Antibody recognition of a C40 family peptidase

A lone tryptophan, following two lysines in a short helical stretch, marked the site on this C40 family peptidase from Actinomycetota. Neighbouring strands and loops completed the surface offered to an antibody Fv. Nothing was measured at the bench: the structures were computed, and every effect was judged from how a model rated the predicted interface.

Target sequence: MPTLTRKNPRSVDEAIAWARNQVNNPSKSWDNLCLSFVAHAYGWSGSGVNYAIDHYKNAPATARHDGDTTPPPGALVYWDTGKRAGHVALYLGNGMIASNDVNRQGKIDIVPMSDISKKWGAKYLGWQAPNFPAGG

Starting Fv: VH: EVQLVQSGAEVKKPGESLNISCKASGYSFTNSFIAWVRQLPGKGLEWMGIIYLGESDTRYSPSFQGQVTISADKSISTAYLQWRSLKASDSAVYYCARFTAGRAEEILWGRGTLVTVSS VL: QSVLTQPPSVSGAPGQRVTISCAGSSSNMDDTHVVYWYQQLPGTAPKLLIYGDDERPSGVPDRFSGSKSGTSASLAITGLQAEDEADYYCQSNVLSLDGRGVFGTGTKVTVL

Backbone model:
Amino acid sequence: MPTLTRKNPRSVDEAIAWARNQVNNPSKSWDNLCLSFVAHAYGWSGSGVNYAIDHYKNAPATARHDGDTTPPPGALVYWDTGKRAGHVALYLGNGMIASNDVNRQGKIDIVPMSDISKKWGAKYLGWQAPNFPAGG
Amino acid sequence: EVQLVQSGAEVKKPGESLNISCKASGYSFTNSFIAWVRQLPGKGLEWMGIIYLGESDTRYSPSFQGQVTISADKSISTAYLQWRSLKASDSAVYYCARFTAGRAEEILWGRGTLVTVSS
Amino acid sequence: QSVLTQPPSVSGAPGQRVTISCAGSSSNMDDTHVVYWYQQLPGTAPKLLIYGDDERPSGVPDRFSGSKSGTSASLAITGLQAEDEADYYCQSNVLSLDGRGVFGTGTKVTVL
């Protein structure tokens, strides 16, 4: 279980269950809203940060797990996509993520974590525990 | 058919400026990157840089940073590669390639633009 | 800029198997990187053969296969045919090119 620096409204299991439910019952369009999606999974109304890649890179080095391809379920996993924002998804375990905009624009789908690297040409950055600044 | 149409061959002298283009025809350009790739005569492929067409974000290979300018006009789905002052060593074929996020299998290459710089 | 090293040439008779190595380092070819492979027929633009280390686009025959282990990638061509005579390039970091995504040095495949 990742150590949290601020208590999330939802547990890991609750966040994963919520994210899975978004596949067929989306609460809104998630187009270009990867960081917002994972913040909502943990019960926040927003992430407090504009860009997924900044959310990762601004974290203390002791909180980042650079290059570690074995995150625990509930971790946030990050990529440099070549865009300003980068990308973040919710790790579900067993090599699977819940992510916006992977199969269907604006939708949530469950796909292999490797799909982002393989199909987007994105560089995997690493993972961290779900921690959202006070603006979240 | 989706195609990348590159501007025609150029014959230039050292010190001249040049702007070559790569027009993407077809639908859906907002999630696309255009990469520029140089191939010197008889040599391999060299990555120069990319531009994200949605926001005109650019990234350059360190070898080409400051040597060329990559830009785009998204209203006409066209990317550009520009030199302020050509050198004889810039003689090469320049390819553009389009990458669409999440659809790597749809990578598309232009036919190349031959640039000849000689005194 | 980091370098992905390929043998300058490989050759094989029709029907044979050839392999092309692409050697890198942890900075351009570890588990956080993916490799693409391209074929360039003489006088033409490159064409995608393999993406995401080992995936084939539609229309690429299954006699082309990619693999990656450690800091090295490999392209295999089985059932070699005359039309496979071309230059082949690996590339890492296709969309994340902070100076680490580069083409390999290139390999000429000759069909004997």
């Amino acid at each position: 279980m990742p150590t949290l620096t601020r208590k999330n409204p939802r547990s890991v299991d609750e966040a994963i269950a919520w994210a899975r439910n978004q596949v067929n019952n989306p609460s809104k369009s998630w187009d270009n809203l990867c960081l917002s999606f994972v913040a909502h999974a943990y019960g926040w109304s927003g992430s407090g940060v504009n860009y997924a890649i900044d959310h990762y890179k601004n974290a203390p080095a002791t909180a980042r797990h650079d290059g570690d391809t074995t995150p625990p379920p509930g971790a946030l996993v990050y990529w440099d996509t070549g865009k300003r924002a980068g990308h973040v998804a919710l790790y579900l375990g067993n090599g699977m993520i819940a992510s916006n905009d992977v199969n269907r624009q604006g939708k949530i789908d469950i796909v292999p974590m490797s799909d982002i690297s393989k199909k987007w040409g994105a560089k995997y950055l690493g993972w961290q525990a779900p921690n959202f600044p006070a603006g979240g | 058919e989706v195609q990348l149409v590159q501007s025609g061959a150029e014959v230039k002298k050292p010190g001249e400026s040049l702007n070559i283009s790569c027009k993407a025809s077809g639908y859906s350009f907002t999630n696309s990157f255009i990469a520029w790739v140089r191939q010197l005569p008889g040599k391999g492929l060299e990555w120069m840089g990319i531009i994200y067409l949605g926001e005109s974000d650019t990234r350059y290979s360190p070898s080409f940073q400051g040597q060329v300018t990559i830009s785009a006009d998204k209203s006409i789905s066209t990317a550009y590669l520009q030199w302020r002052s050509l050198k004889a060593s810039d003689s090469a074929v320049y390819y553009c390639a389009r990458f669409t996020a999440g659809r790597a299998e749809e990578i598309l290459w232009g036919r190349g633009t031959l640039v000849t710089v000689s005194s | 800029q980091s370098v992905l090293t390929q043998p300058p040439s490989v050759s094989g008779a029709p029907g044979q198997r050839v392999t092309i190595s692409c050697a890198g380092s942890s900075s351009n070819m570890d588990d956080t990187h993916v490799v693409y492979w391209y074929q360039q027929l003489p006088g033409t633009a490159p064409k995608l053969l393999i993406y995401g280390d080992d995936e084939r686009p539609s229309g690429v025959p299954d006699r082309f296969s990619g693999s990656k282990s450690g800091t090295s990638a490999s392209l295999a061509i089985t059932g070699l045919q005359a039309e496979d005579e071309a230059d082949y390039y690996c590339q890492s970091n296709v969309l994340s090119l902070d100076g680490r995504g580069v083409f390999g040095t290139g390999t000429k495949v000759t069909v004997l």

Numbering ran sequentially along each chain rather than by an antibody scheme. Antibody residues are marked heavy or light; all others belong to the target.

In the starting model, heavy CDR-H3 made backbone hydrogen bonds with Lys119, and light Asp54 and Glu55 formed salt bridges with Lys118. Heavy Phe33 and Tyr52 rested against Lys83, while heavy Arg59 paired with Asp80. This Fv was the first working design, and each step was built on, and compared with, the best one so far.

Step 1. Light p.Tyr51Asp with light p.Leu95His gave a much poorer predicted binder. Light Tyr51, in the framework, had grazed Lys118 and Lys119, and light Leu95, in CDR-L3, had shared a backbone hydrogen bond with Gly121. Both became more polar, but the model could not place the variant reliably, so neither could be singled out.

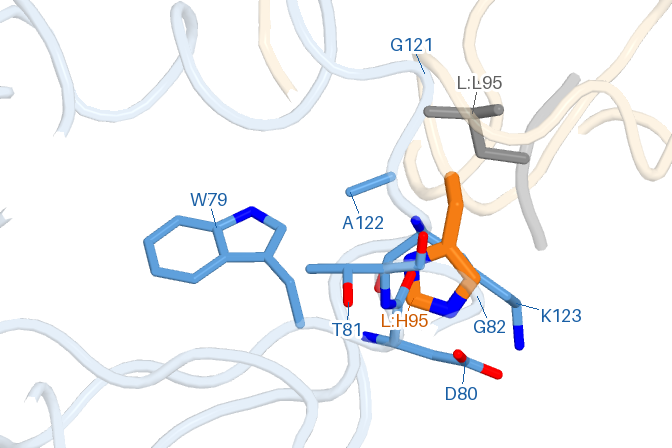
Light p.Leu95His overlaid on the earlier pose near Gly82, Gly121 and Lys123, with the old side chain gray, the new one orange and target residues blue. Dashes in these pictures mark polar contacts in a single prediction; the description keeps to bonds found in a majority of the models.

Step 2. With heavy p.Arg103Lys and light p.Asn93Val, predicted binding was far weaker. Heavy Arg103 had bonded to Lys119 backbone to backbone, and light Asn93 had only brushed Gly121 and Lys123. No dependable pose emerged. Lysine could in principle have kept both the charge and the bond, so the contacts left the loss unexplained.

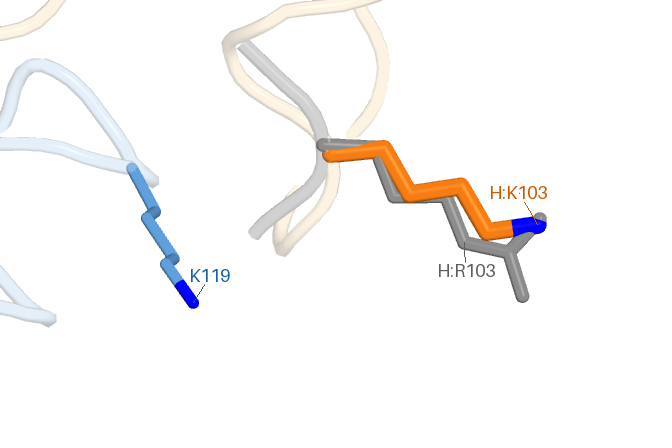
Heavy p.Arg103Lys beside Lys119, overlaid on the earlier pose.

Step 3. Light p.Thr32Pro, p.Val34Thr and p.Asp98Phe together were expected to hurt badly. In CDR-L1, light Thr32 had lain against Gly67 and Tyr124, bonding to the latter's backbone, and light Val34 had covered Ser117 and Gly121. Light Asp98 had scarcely reached Asp80. Proline, which lacks an amide hydrogen, may have disrupted the backbone pairing, though the variant's placement was too uncertain to tell.

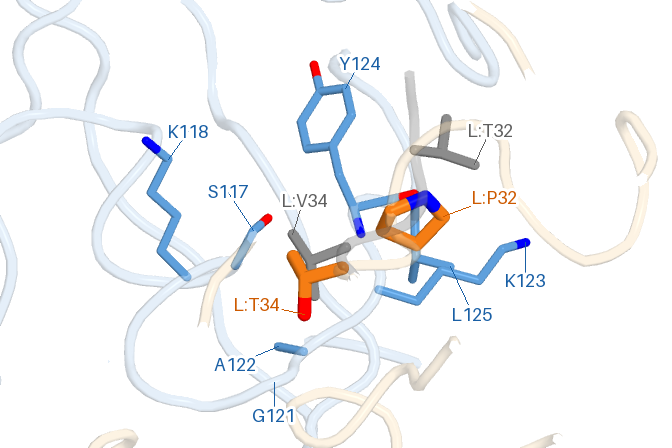
Light p.Thr32Pro and p.Val34Thr overlaid on the earlier pose near Ser117, Gly121 and Tyr124.

Step 4. Light p.Gly52Arg alone made the Fv much less likely to bind, by the model. This CDR-L2 glycine had sat at the edge of Lys118, and its replacement left no credible pose. A long side chain probably crowded the site or strained the loop, perhaps with added repulsion from the lysine. The starting Fv remained the working design.

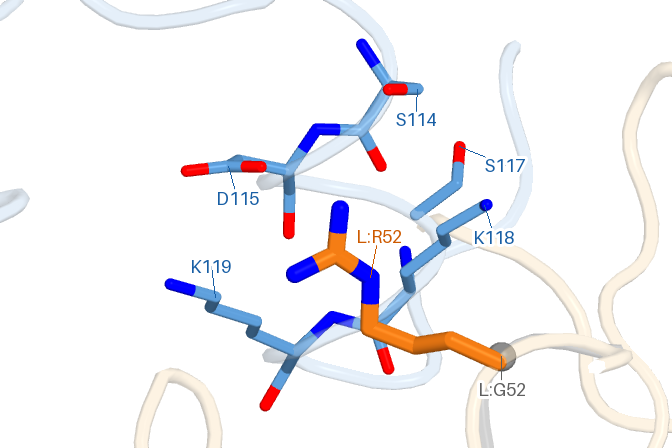
Light p.Gly52Arg overlaid on the earlier pose near Asp115, Lys118 and Lys119.

Step 5. Heavy p.Gly102Pro produced a far better predicted binder, which became the working design. The CDR-H3 glycine's backbone hydrogen bond with Lys119 disappeared, and the proline only skimmed Lys119 and Trp120. The gains lay elsewhere: heavy Glu55 bonded to the backbone of Arg84, and heavy Arg59 and light Leu95 to that of Gly82. Proline may have stiffened CDR-H3 in a shape that seated the other loops better.

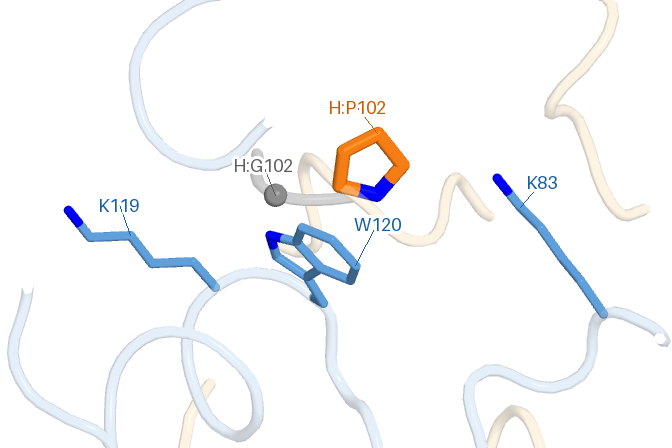
Heavy p.Gly102Pro with Lys83, Lys119 and Trp120.

Step 6. Heavy p.Phe33Gly, heavy p.Glu55Asp and light p.Ser96Arg weakened predicted binding sharply. The first removed the CDR-H1 ring lying on Gly82 and Lys83, and the second shortened the CDR-H2 side chain that reached Arg84. The third put bulk where light Ser96 had lightly met Asp80 and Gly82. Any of these could have contributed, and the pose was unresolved.

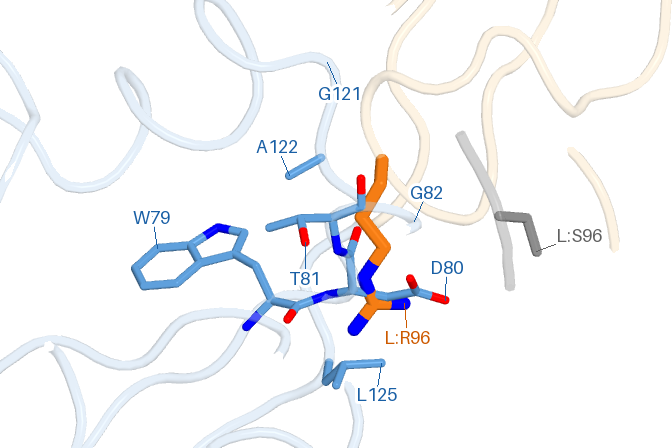
Light p.Ser96Arg overlaid on the earlier pose near Asp80, Thr81 and Gly82.

Step 7. Heavy p.Arg59Pro, light p.Leu95Ile and light p.Ser96Arg also left a much poorer predicted binder. Heavy Arg59 and light Leu95 had both hydrogen-bonded to Gly82, with light Ser96 close by. Proline could not supply arginine's long hydrogen-bond donor, but with three mutations around one target loop and no trustworthy pose, the cause stayed open.

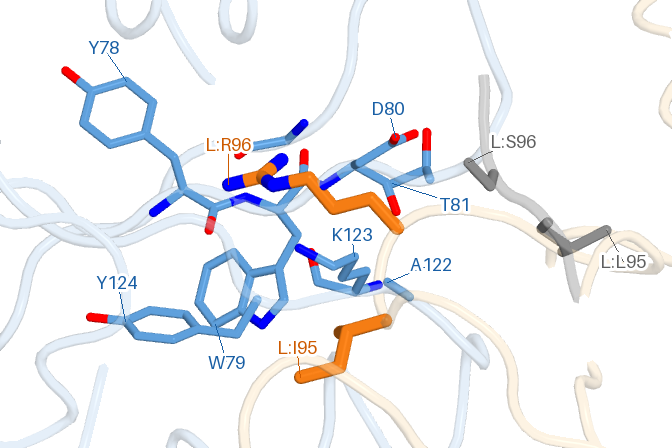
Light p.Leu95Ile and p.Ser96Arg overlaid on the earlier pose near Asp80, Thr81 and Lys123.

Step 8. The pairing of heavy p.Arg103Lys with light p.Gly52Asn was expected to hurt greatly. In the working design, these residues had only fringed Lys119 and Lys118, respectively. The variant had no reliable placement, and such faint contacts explained little, although the result again fitted a need for glycine at light position 52.

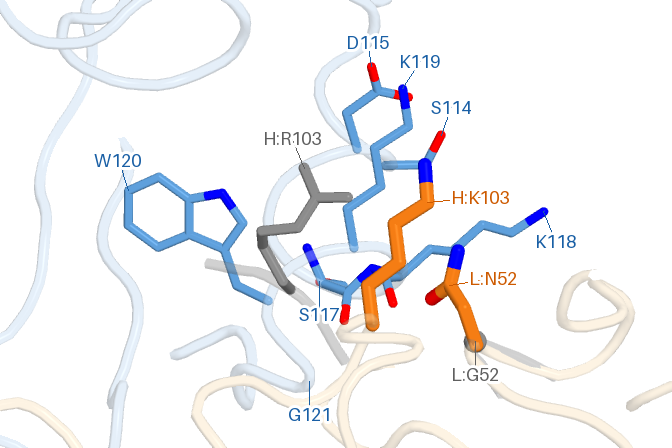
Heavy p.Arg103Lys and light p.Gly52Asn overlaid on the earlier pose near Lys118, Lys119 and Trp120.

Step 9. After heavy p.Phe33Tyr, light p.Tyr36Pro and light p.Glu55Val, the Fv was far less likely to bind, by the model. Heavy Tyr33 kept the ring's packing and added hydrogen bonds to the backbone of Thr81 and Lys83, while light Tyr51 settled against Lys118. However, light Val55 gave up the salt bridge with Lys118, and light Pro36 lost the tyrosine's slight contact with Gly121. The bonds from heavy Glu55 to Arg84 and heavy Arg59 to Gly82 also vanished. These losses apparently outweighed the gains.

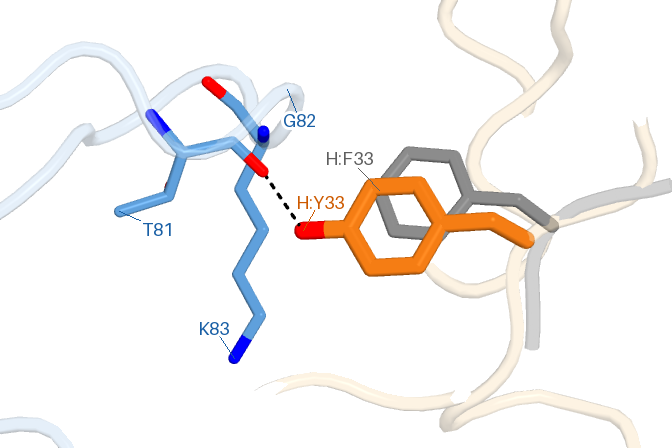
Heavy p.Phe33Tyr with Thr81, Gly82 and Lys83.

Step 10. Predicted binding fell steeply with light p.Leu95Lys alone. The lysine lay against Lys123, and the backbone bond with Gly82 was gone. Heavy Arg59 traded its Gly82 bond for a salt bridge with Asp80, while backbone bonds from light Thr32 to Tyr124 and light Leu97 to Asp80 were lost. A long, positive side chain beside a target lysine plausibly displaced both light-chain loops.

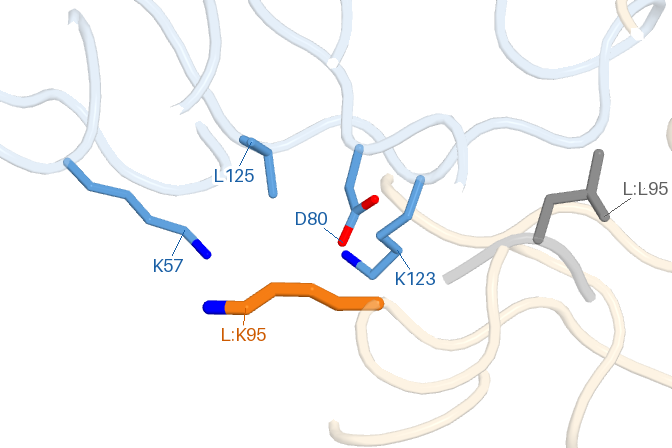
Light p.Leu95Lys near Asp80 and Lys123, with the old binder overlaid on the new pose.

Step 11. Light p.Val34Phe plus light p.Gly52Tyr yielded a far poorer predicted binder. Aromatic rings replaced the valine resting on Ser117 and Gly121 and the glycine bordering Lys118. Crowding against the helix was a reasonable inference, though no firm pose was available to confirm it. The working design still carried only heavy p.Gly102Pro.

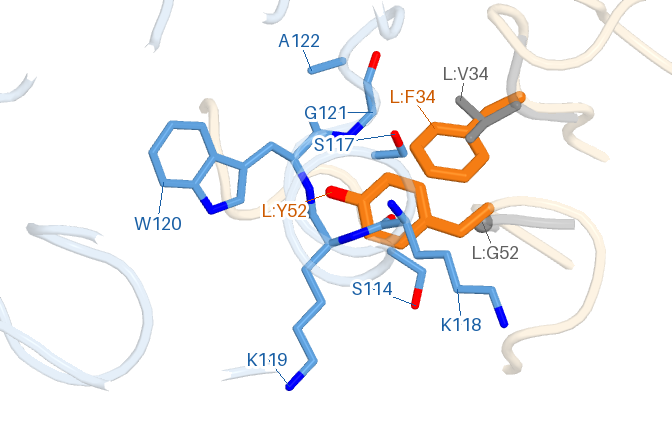
Light p.Val34Phe and p.Gly52Tyr overlaid on the earlier pose near Ser117, Lys118 and Gly121.

Step 12. Heavy p.Ala101Gln, heavy p.Ala104Tyr and light p.Leu95Val strengthened predicted binding, and all were carried forward. Where alanine had hardly touched Lys83 and Trp120, heavy Gln101 lay on Trp120 and bonded to the backbones of Thr81 and Trp120. Heavy Tyr104 kept the backbone bond with Lys119 but not the packing. Light Val95 exchanged its Gly82 bond for packing on Thr81, Gly82, Gly121 and Ala122. Heavy Arg59 switched from bonding Gly82 to pairing with Asp80, and light Tyr36 bonded to the Ser117 backbone, while light Val34 and Leu97 lost packing on Gly121 and Gly82, respectively. Glutamine and valine each spanned two target segments, which may have helped, but no mutation was tested alone.

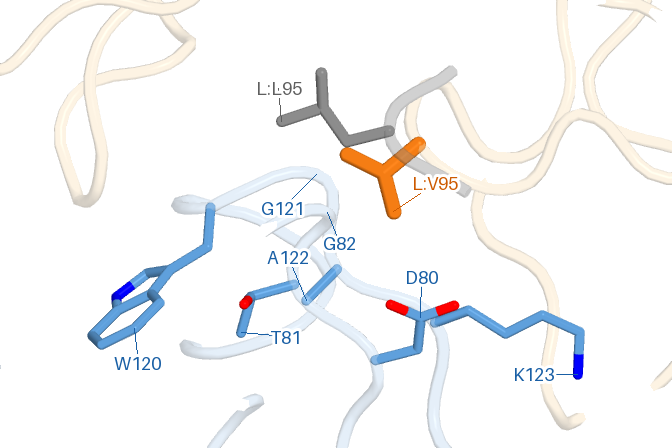
Light p.Leu95Val with Thr81, Gly82, Gly121 and Ala122.

Step 13. Light p.His33Gln with light p.Val34Ser was expected to help, and both entered the working design. Light Ser34 hydrogen-bonded to Ser117, which valine had merely rested against. Light Gln33 kept little of the histidine's contact with Lys123, and light Thr32 drew away from Gly67. A small hydroxyl side chain plausibly suited the polar Ser117, though the two mutations were not separated, and threonine here had shared in the loss at step 3.

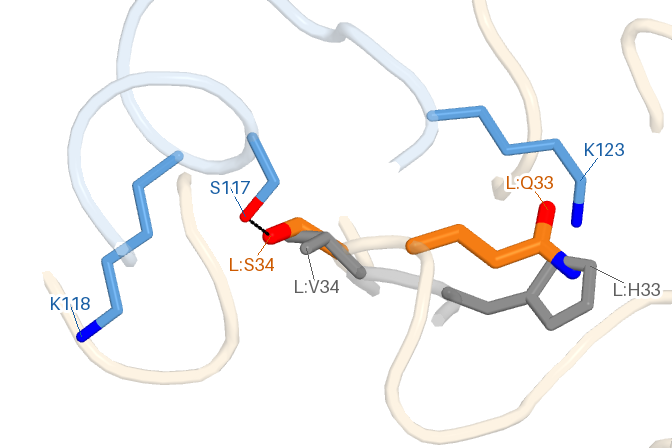
Light p.Val34Ser and p.His33Gln with Ser117, Lys118 and Lys123.

Step 14. Heavy p.Arg59Gln, light p.Thr32Asp and light p.Gly52Glu made predicted binding much weaker. Neutral glutamine could not keep the Asp80 salt bridge, aspartate brought charge to the Tyr124 contact, and glutamate added bulk beside Lys118. The model found no convincing pose, so their shares were unknown, but even a charge complementary to Lys118 did not rescue the combination.

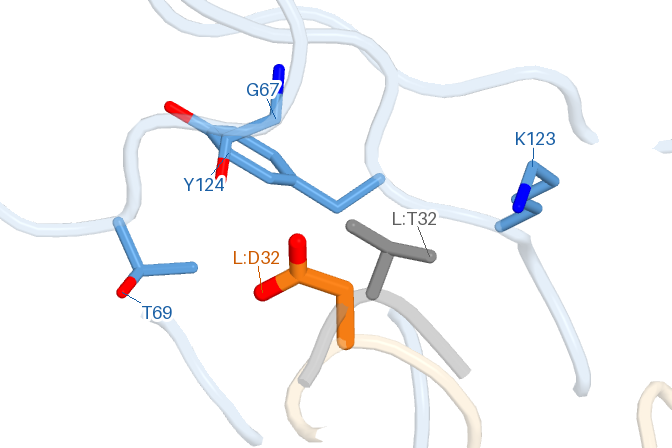
Light p.Thr32Asp overlaid on the earlier pose near Gly67, Lys123 and Tyr124.

The best design overall came from step 13. It carried heavy p.Ala101Gln, p.Gly102Pro and p.Ala104Tyr with light p.His33Gln, p.Val34Ser and p.Leu95Val. It was a far better predicted binder than the starting Fv, and its interface was modelled with confidence.

Final Fv: VH: EVQLVQSGAEVKKPGESLNISCKASGYSFTNSFIAWVRQLPGKGLEWMGIIYLGESDTRYSPSFQGQVTISADKSISTAYLQWRSLKASDSAVYYCARFTQPRYEEILWGRGTLVTVSS VL: QSVLTQPPSVSGAPGQRVTISCAGSSSNMDDTQSVYWYQQLPGTAPKLLIYGDDERPSGVPDRFSGSKSGTSASLAITGLQAEDEADYYCQSNVVSLDGRGVFGTGTKVTVL

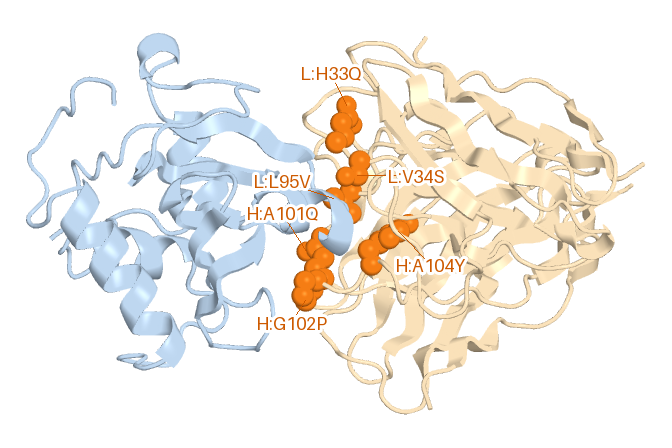
The whole final complex, with the target pale blue, the Fv pale orange and side chains differing from the start as orange spheres.

The predictions favored a binder that held both the Ser117 to Trp120 helix and the Asp80 to Lys83 segment. At the helix, this meant acidic light Asp54 and Glu55 for Lys118, hydrogen bonds from light Ser34 and Tyr36, and backbone pairing of heavy residues 103 and 104 with Lys119. Heavy Pro102, the only isolated improvement, finally rested on the target's Val102 and Trp120, while heavy Gln101 linked Trp120 to Thr81 and Lys83. The other segment took aromatic heavy Phe33 and Tyr52 over Lys83, positive heavy Arg59 at Asp80, and compact nonpolar light Val95 and Leu97. Light Thr32 secured the edge at Tyr124.

The predictions most directly disfavored arginine at light position 52, where every replacement of glycine accompanied a large loss, and lysine at light position 95. On weaker evidence from combined mutations, they also argued against bulk at light positions 34 and 96, lysine at heavy position 103, and removing the charged partners of Asp80 and Lys118.